# Side-chain swaps in a minibinder against a Maribacter protein

The target was the protein required for attachment to host cells, from Maribacter.

Target sequence: MKKVGIWMDSKHAHIIRLAQEEETLETINSDIEFFNRTGTGGTRVKSGVTQDVTHERKYLEKEKAQFKNYFNSIAEAVVDCDELMIFGPADINEKFKKELSEHRKSLFGKLKAVEKADSMTENQTKAYVRNYFRHK

Starting minibinder: SKEEKEALKKKLTKRLAEIQDLSLKAFVEVRKAGGGKAPKEANAEANEYADAYDAVLEAIRALN

Computed backbone of the complex, before any changes:
């Protein structure tokens, strides 16, 4: 029986797999870049045209694609699990949960819990997953 | 020797199970609080058992 816990935020997903007496950790890194609209000088408006909505839409579409790529990588890494739990910052947890519910229904059906958790050490992250699945 | 390795591995496996039981009890408050907001004493105890678990597990793997 393959039990999987994922600690994730917008930058990293730490996947802890428990199978019988084996425990492994895999980390998937995102390539998500958040557009800074105010501080970098990276947004340029051509002379005589105010198309801030067009530039913002292009960056939001890129960001959306980056989230999709990140979430797809995570989902593929755990597609064979029997039970799944997710923990970490609530905003990313809910986005991933929504992605699973909409596009990965079989995997969504194996999701047992989504819990808010601040970052913790690697050892604590593993312990969190062990304790979730190995209760009395 | 091979016999000594197997005896030590058996002892460490028993110790690992004991640490897992202690870790479970210590993590009750951590899970209720969402990981990082548990009382100081509960966090410290949970961290100690998490570190001990990993140390014993690594020792077992080194015997394989």
């Amino acid at each position: 029986m393959k039990k999987v816990g994922i600690w994730m935020d917008s930058k990293h997903a730490h996947i802890i797999r428990l199978a019988q007496e084996e425990e492994t950790l895999e980390t998937i890194n995102s390539d998500i870049e958040f557009f800074n609209r105010t501080g970098t000088g990276g947004t340029r408006v051509k002379s005589g045209v105010t198309q801030d909505v067009t530039h913002e839409r292009k960056y939001l579409e890129k960001e959306k694609a980056q989230f999709k790529n990140y979430f797809n990588s995570i989902a593929e890494a755990v597609v064979d699990c029997d039970e799944l739990m997710i923990f970490g910052p609530a905003d990313i947890n809910e986005k991933f949960k929504k992605e699973l519910s909409e596009h990965r229904k079989s995997l969504f059906g194996k999701l047992k819990a989504v819990e808010k958790a601040d970052s913790m050490t690697e050892n604590q992250t593993k312990a969190y997953v062990r304790n979730y699945f190995r209760h009395k | 020797s091979k016999e000594e390795k197997e005896a030590l591995k058996k002892k460490l496996t028993k110790r690992l199970a004991e640490i897992q039981d202690l870790s479970l009890k210590a993590f009750v408050e951590v899970r209720k609080a969402g990981g990082g907001k548990a009382p100081k004493e509960a966090n410290a105890e949970a961290n100690e058992y998490a570190d001990a678990y990993d140390a014993v597990l690594e020792a077992i793997r080194a015997l394989n």

All structures and binding outcomes described here were computed rather than measured.

## 1. Q20V+A50R

With Q20V+A50R, the binder was predicted to hold the target far less firmly, and the starting design remained the running best. In the binder's first helix, Gln20 had hydrogen-bonded to target Arg130 and Asn131 and rested against Arg134. In its second helix, Ala50 had sat against target Asn123.

The variant could not be placed reliably on the target. Valine cannot make glutamine's side-chain hydrogen bonds, and arginine needs much more room than alanine, so either swap may have been responsible.

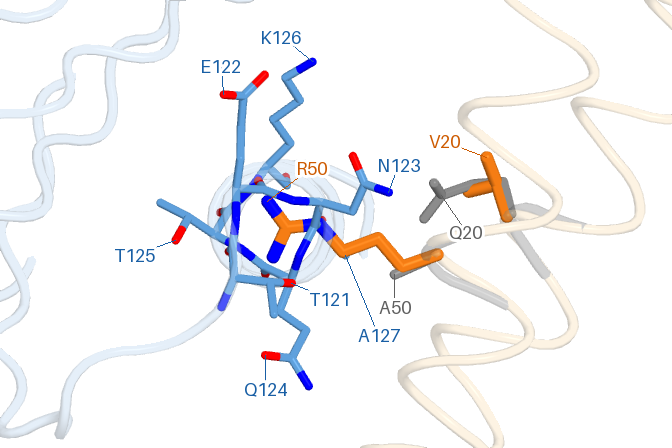
A50R and Q20V laid onto the earlier pose near target Asn123, Gln124 and Ala127, with old side chains gray, new ones orange and target residues blue. Dashes in these pictures mark polar contacts in a single prediction; the text counts only contacts that most of the models share.

## 2. K2E+N43R

Predicted affinity for K2E+N43R improved, and both swaps were carried forward. Neither binder position, 2 in the first helix or 43 in the second, touched the target steadily before or after. Elsewhere, binder Phe27 gained contact with target His135, while binder Arg61 lost its hydrogen bond to the backbone of target Glu23. These shifts did not clearly explain the gain.

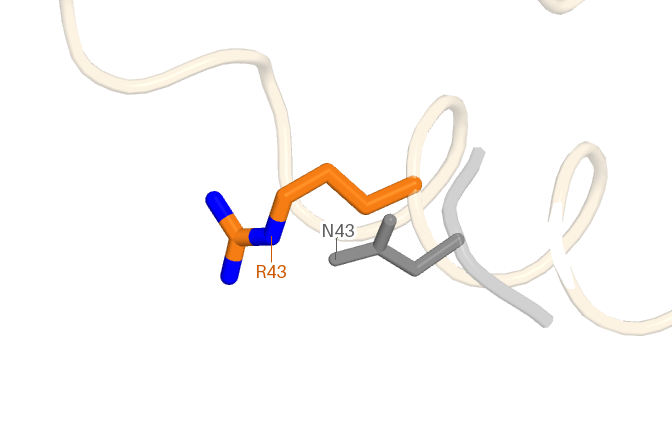
N43R, with no target residue near enough to be drawn.

## 3. F27H+Y53M

F27H+Y53M seemed to diminish modelled affinity sharply and was dropped. Binder Phe27, in the first helix, had nestled against target Tyr128, Asn131, Tyr132 and His135, while binder Tyr53, in the second, had lain against target Arg130.

No dependable binding arrangement emerged. Histidine is smaller and more polar than phenylalanine and may have suited that largely aromatic patch poorly. Methionine removed a ring from beside the arginine, which could also have mattered.

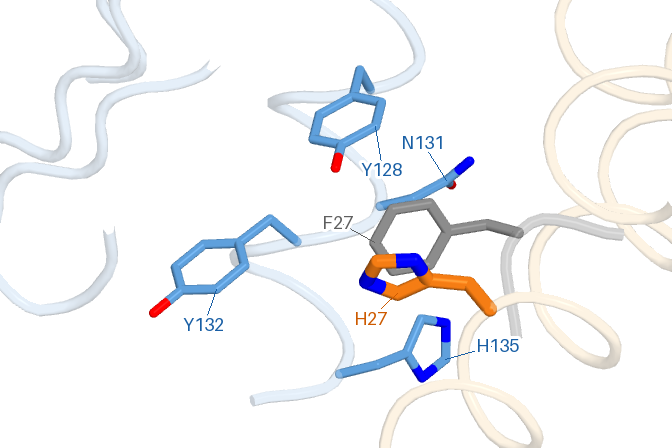
F27H with target Tyr128, Asn131, Tyr132 and His135.

## 4. A50N

By the model's reckoning, the A50N variant was a far weaker binder than the running best, and it was not kept. The methyl group of binder Ala50 had fitted against Asn123 and Gln124 on a target helix. With asparagine there, the binder's position became uncertain. This lone swap suggested that the helices met too closely to admit a larger side chain, even one able to form hydrogen bonds.

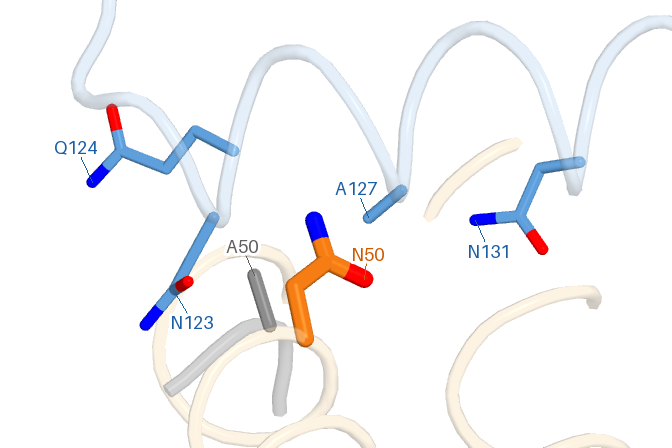
A50N with target Asn123, Gln124, Ala127 and Asn131.

## 5. L24T+R31E

With L24T+R31E, both in the first helix, the binder was predicted to hold the target more firmly, and this became the running best. Binder Leu24 had leaned on target Asn131 and His135. Thr24 instead hydrogen-bonded to target Asn131 and Arg134 and also lay against the arginine.

Binder Arg31 had formed a salt bridge with target Glu115, touched Tyr132 and hydrogen-bonded to His135, whereas Glu31 found no steady partner. Binder Phe27 also lost touch with target His135. Threonine's hydroxyl may have suited its polar neighbors well enough to outweigh these losses, but neither swap was tested alone.

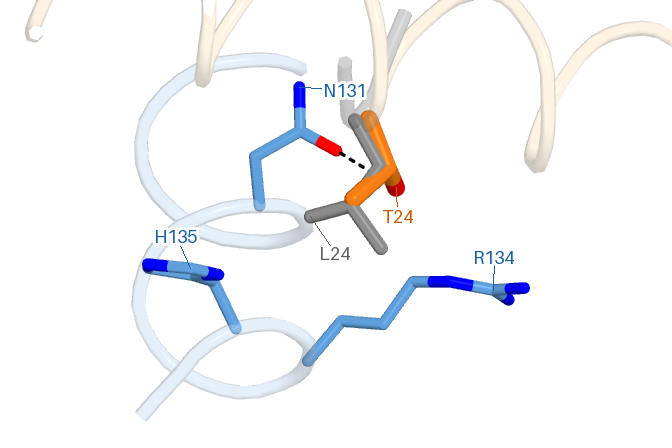
L24T with target Asn131, Arg134 and His135.

## 6. N47Q+D54K

Computed affinity for N47Q+D54K was severely compromised, so the running best stood. In the binder's second helix, Asn47 had touched and hydrogen-bonded to target Gln124. Binder Asp54 had rested on target Asn123 and formed a salt bridge with Lys126, although it also lay near the like charge of target Glu23.

The variant gave no trustworthy complex. Lysine might have complemented that glutamate, but it would have faced a positive charge in place of the salt bridge. Glutamine's extra length may also have displaced the amide at position 47.

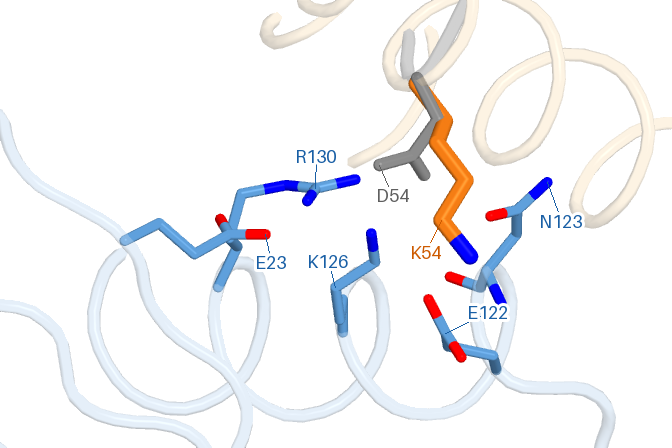
D54K laid onto the earlier pose near target Glu23, Asn123, Lys126 and Arg130.

## 7. A50E

A50E appeared to diminish predicted affinity greatly and was set aside. Binder Ala50 had only grazed target Asn123, Gln124, Ala127 and Arg130, yet glutamate left the binder without a well-defined placement. As with asparagine, crowding was a plausible cause. A residue with only light contacts can still matter by leaving room.

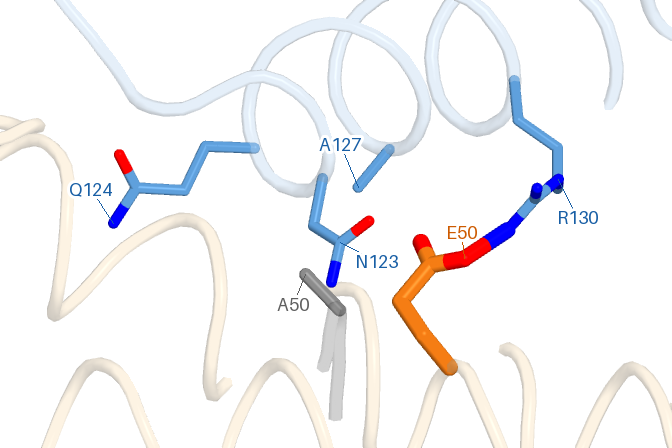
A50E with target Asn123, Gln124, Ala127 and Arg130.

## 8. V28N+D54E

The model rated V28N+D54E a much weaker binder than the running best, and neither swap was kept. Binder Val28, in the first helix, had offered a nonpolar surface to target His135, and binder Asp54 had paired with target Lys126. The new complex was too uncertain to read. Glutamate preserved the charge, so its longer reach, the added polarity at position 28, or both may have done the harm.

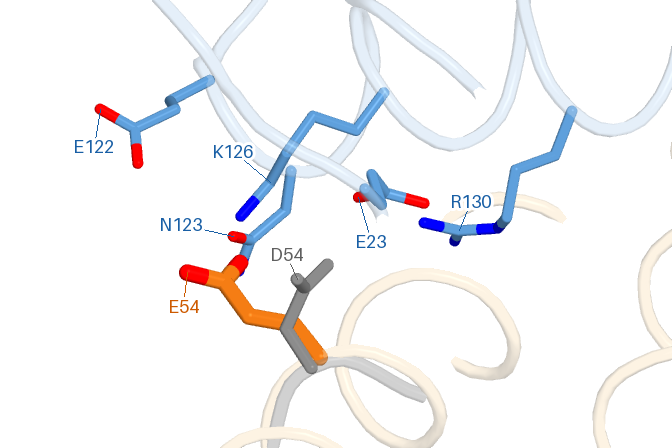
D54E laid onto the earlier pose beside target Glu23, Asn123 and Lys126.

## 9. N47L+Y53V

With N47L+Y53V, the binder was expected to hold the target far less firmly, and the pair was discarded. No reliable fit was found. Leucine is close in size to binder Asn47 but could not reproduce its hydrogen bond to target Gln124. Valine, short and less suited to helices, probably could not cover target Arg130 as binder Tyr53 had.

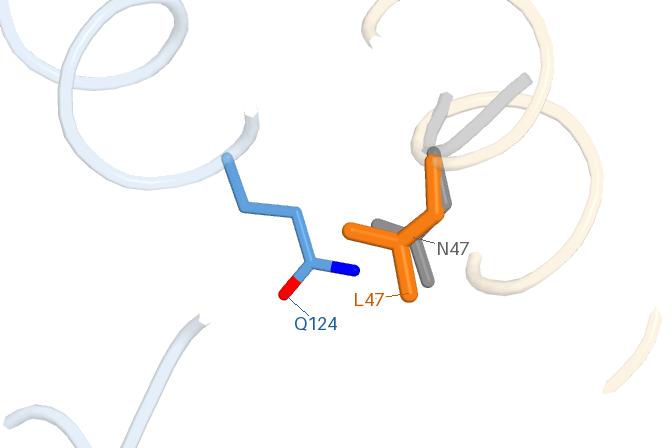
N47L laid onto the earlier pose beside target Gln124.

## 10. F27Y+V28H

Predicted affinity for F27Y+V28H fell steeply, leaving the running best unchanged. Binder Phe27 had pressed against target Tyr128 and Asn131, with binder Val28 against target His135. The variant's contacts could not be established. Tyrosine adds a hydroxyl and histidine a polar ring, and this part of the interface may have lacked room or partners for them.

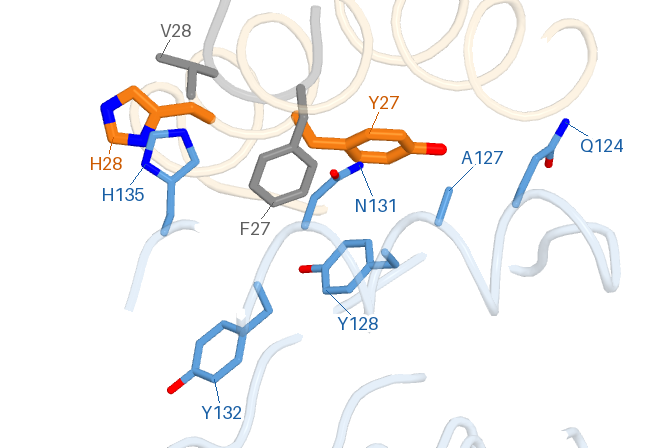
F27Y and V28H with target Tyr128, Asn131, Tyr132 and His135.

## 11. F27L

F27L seemed to diminish computed affinity heavily and was not carried forward. Leucine kept binder position 27 hydrophobic, yet no convincing complex resulted. Hydrophobicity alone was apparently insufficient, and the surface at target Tyr128 and Asn131 probably favored the size and flat face of a phenyl ring.

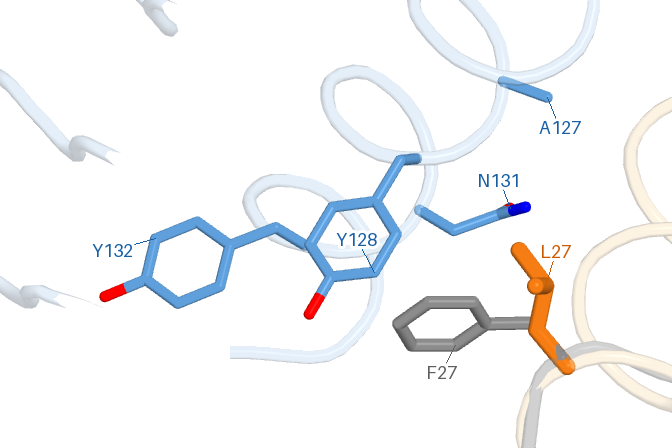
F27L laid onto the earlier pose near target Ala127, Tyr128, Asn131 and Tyr132.

## 12. Q20N+A50Q

By the model's reckoning, Q20N+A50Q bound far more weakly than the running best, and it was dropped. Its placement was unresolved. Asparagine kept the amide of binder Gln20 but, being a carbon shorter, may have failed to reach target Arg130 and Asn131. However, glutamine also added bulk at binder position 50, near target Asn123 and Gln124, which might alone have explained the loss.

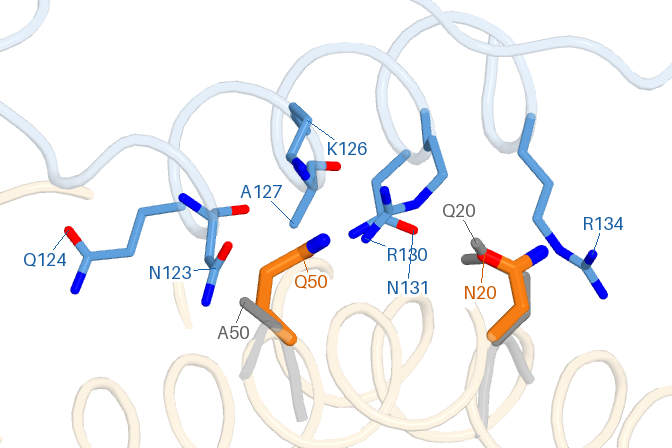
Q20N and A50Q laid onto the earlier pose near target Asn123, Gln124, Arg130, Asn131 and Arg134.

## 13. Y53Q

With Y53Q, the binder held the target much less firmly in the prediction, so tyrosine stayed. Binder Tyr53 had lain against target Arg130, and the glutamine variant settled into no clear arrangement. An aromatic ring gives arginine a broad, electron-rich surface, which a flexible amide probably could not replace.

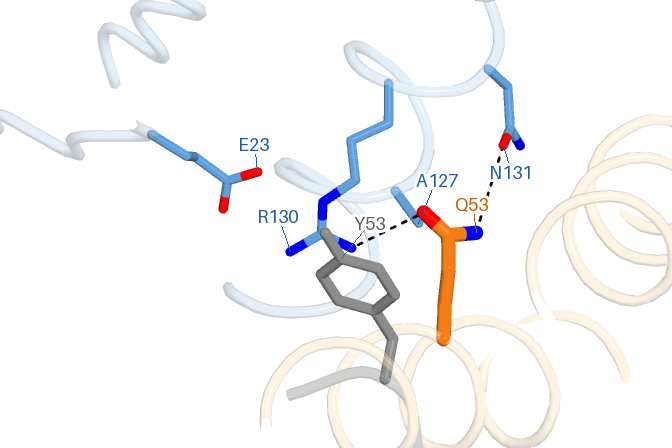
Y53Q with target Glu23, Ala127, Arg130 and Asn131.

## 14. F27Y+D54E

Modelled affinity for F27Y+D54E was badly compromised, and the running best was retained. Both swaps were conservative, yet the binder could not be positioned with confidence. The added hydroxyl may have disturbed the fit against target Tyr128 and Asn131, or the longer acid may have misaligned the salt bridge to target Lys126. Each swap had now appeared in two losing pairs without being isolated.

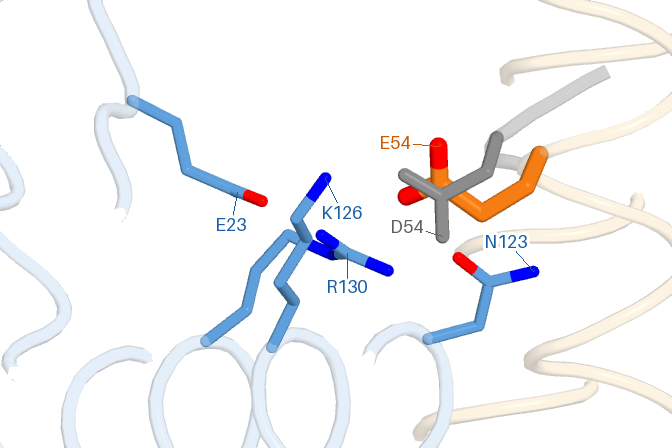
D54E with target Glu23, Asn123, Lys126 and Arg130.

## 15. K37A

K37A seemed to enhance predicted affinity greatly and became the running best. Binder Lys37, in the loop between the helices, had made no lasting contact, whereas Ala37 tucked against target Lys116. The backbone of binder Gly36 gained hydrogen bonds to the backbone of target Asp118 and to target Tyr128, and binder Phe27 regained contact with target His135.

Removing a long, positive side chain near a target lysine plausibly relieved repulsion and let the loop settle close enough for its backbone to bond.

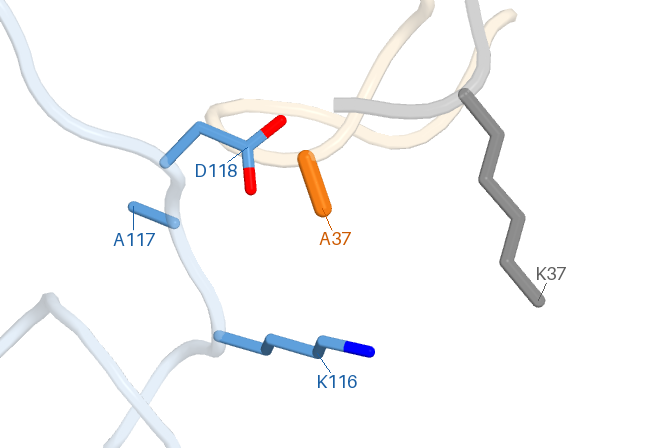
K37A, with the old binder laid onto the new pose beside target Lys116, Ala117 and Asp118.

## 16. G36N+N47P

The model judged G36N+N47P a far weaker binder than the running best, and it was not kept. Binder Asn36 lost glycine's backbone hydrogen bonds to target Asp118 and Tyr128 and merely brushed Lys116. Binder Ala37 came away from target Lys116, and a salt bridge that binder Arg43 had by then formed with target Asp118 disappeared.

Binder Pro47 still touched target Gln124, as asparagine had. The losses suggested that the loop needed glycine's flexibility, although proline could also have distorted the second helix.

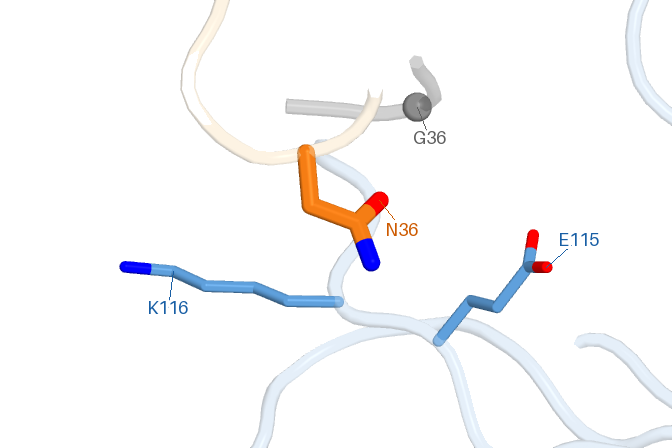
G36N, with the old binder laid onto the new pose beside target Glu115 and Lys116.

## The overall best design

Variant 15, carrying K2E+L24T+R31E+K37A+N43R, was the best overall. It was predicted to bind far better than the start, with a confidently modelled interface.

Final sequence: SEEEKEALKKKLTKRLAEIQDLSTKAFVEVEKAGGGAAPKEARAEANEYADAYDAVLEAIRALN

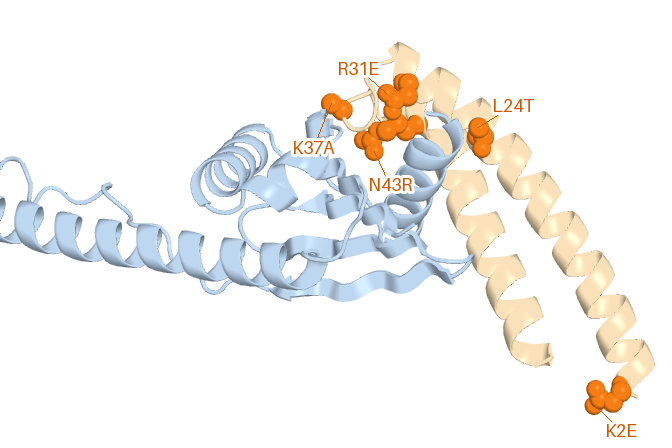
The whole final complex, with the target pale blue, the binder pale orange and side chains that differ from the start as orange spheres.

## What the target wanted from a binder

On the binder's first helix, the predictions favored a phenyl ring at position 27 against target Tyr128, Asn131, Tyr132 and His135, with nonpolar Val28 alongside. Binder Gln20, Ser23 and Thr24 all hydrogen-bonded to target Asn131, and binder Asp21 paired with target Arg134, though none of these polar residues was tested alone. Binder Glu31 ended up bonded to target Tyr128 but near the like charge of Glu115, leaving its value uncertain.

On the second helix, they favored a small alanine at 50 and an aromatic tyrosine at 53 against target Arg130. The best design also kept binder Asn47 against target Gln124 and binder Asp51 bonded to target Asn123, with salt bridges from binder Asp54 and Arg43 to target Lys126 and Asp118, respectively. In the binder's loop, they favored compact Gly36 and Ala37, with the backbone free to meet target Asp118.

The clearest things to avoid in the binder were larger side chains at 50, loss of the ring at 27 or 53, and lysine at 37. On the weaker evidence of paired swaps, the predictions also argued for leaving binder Gln20, Val28, Gly36, Asn47 and Asp54 unchanged.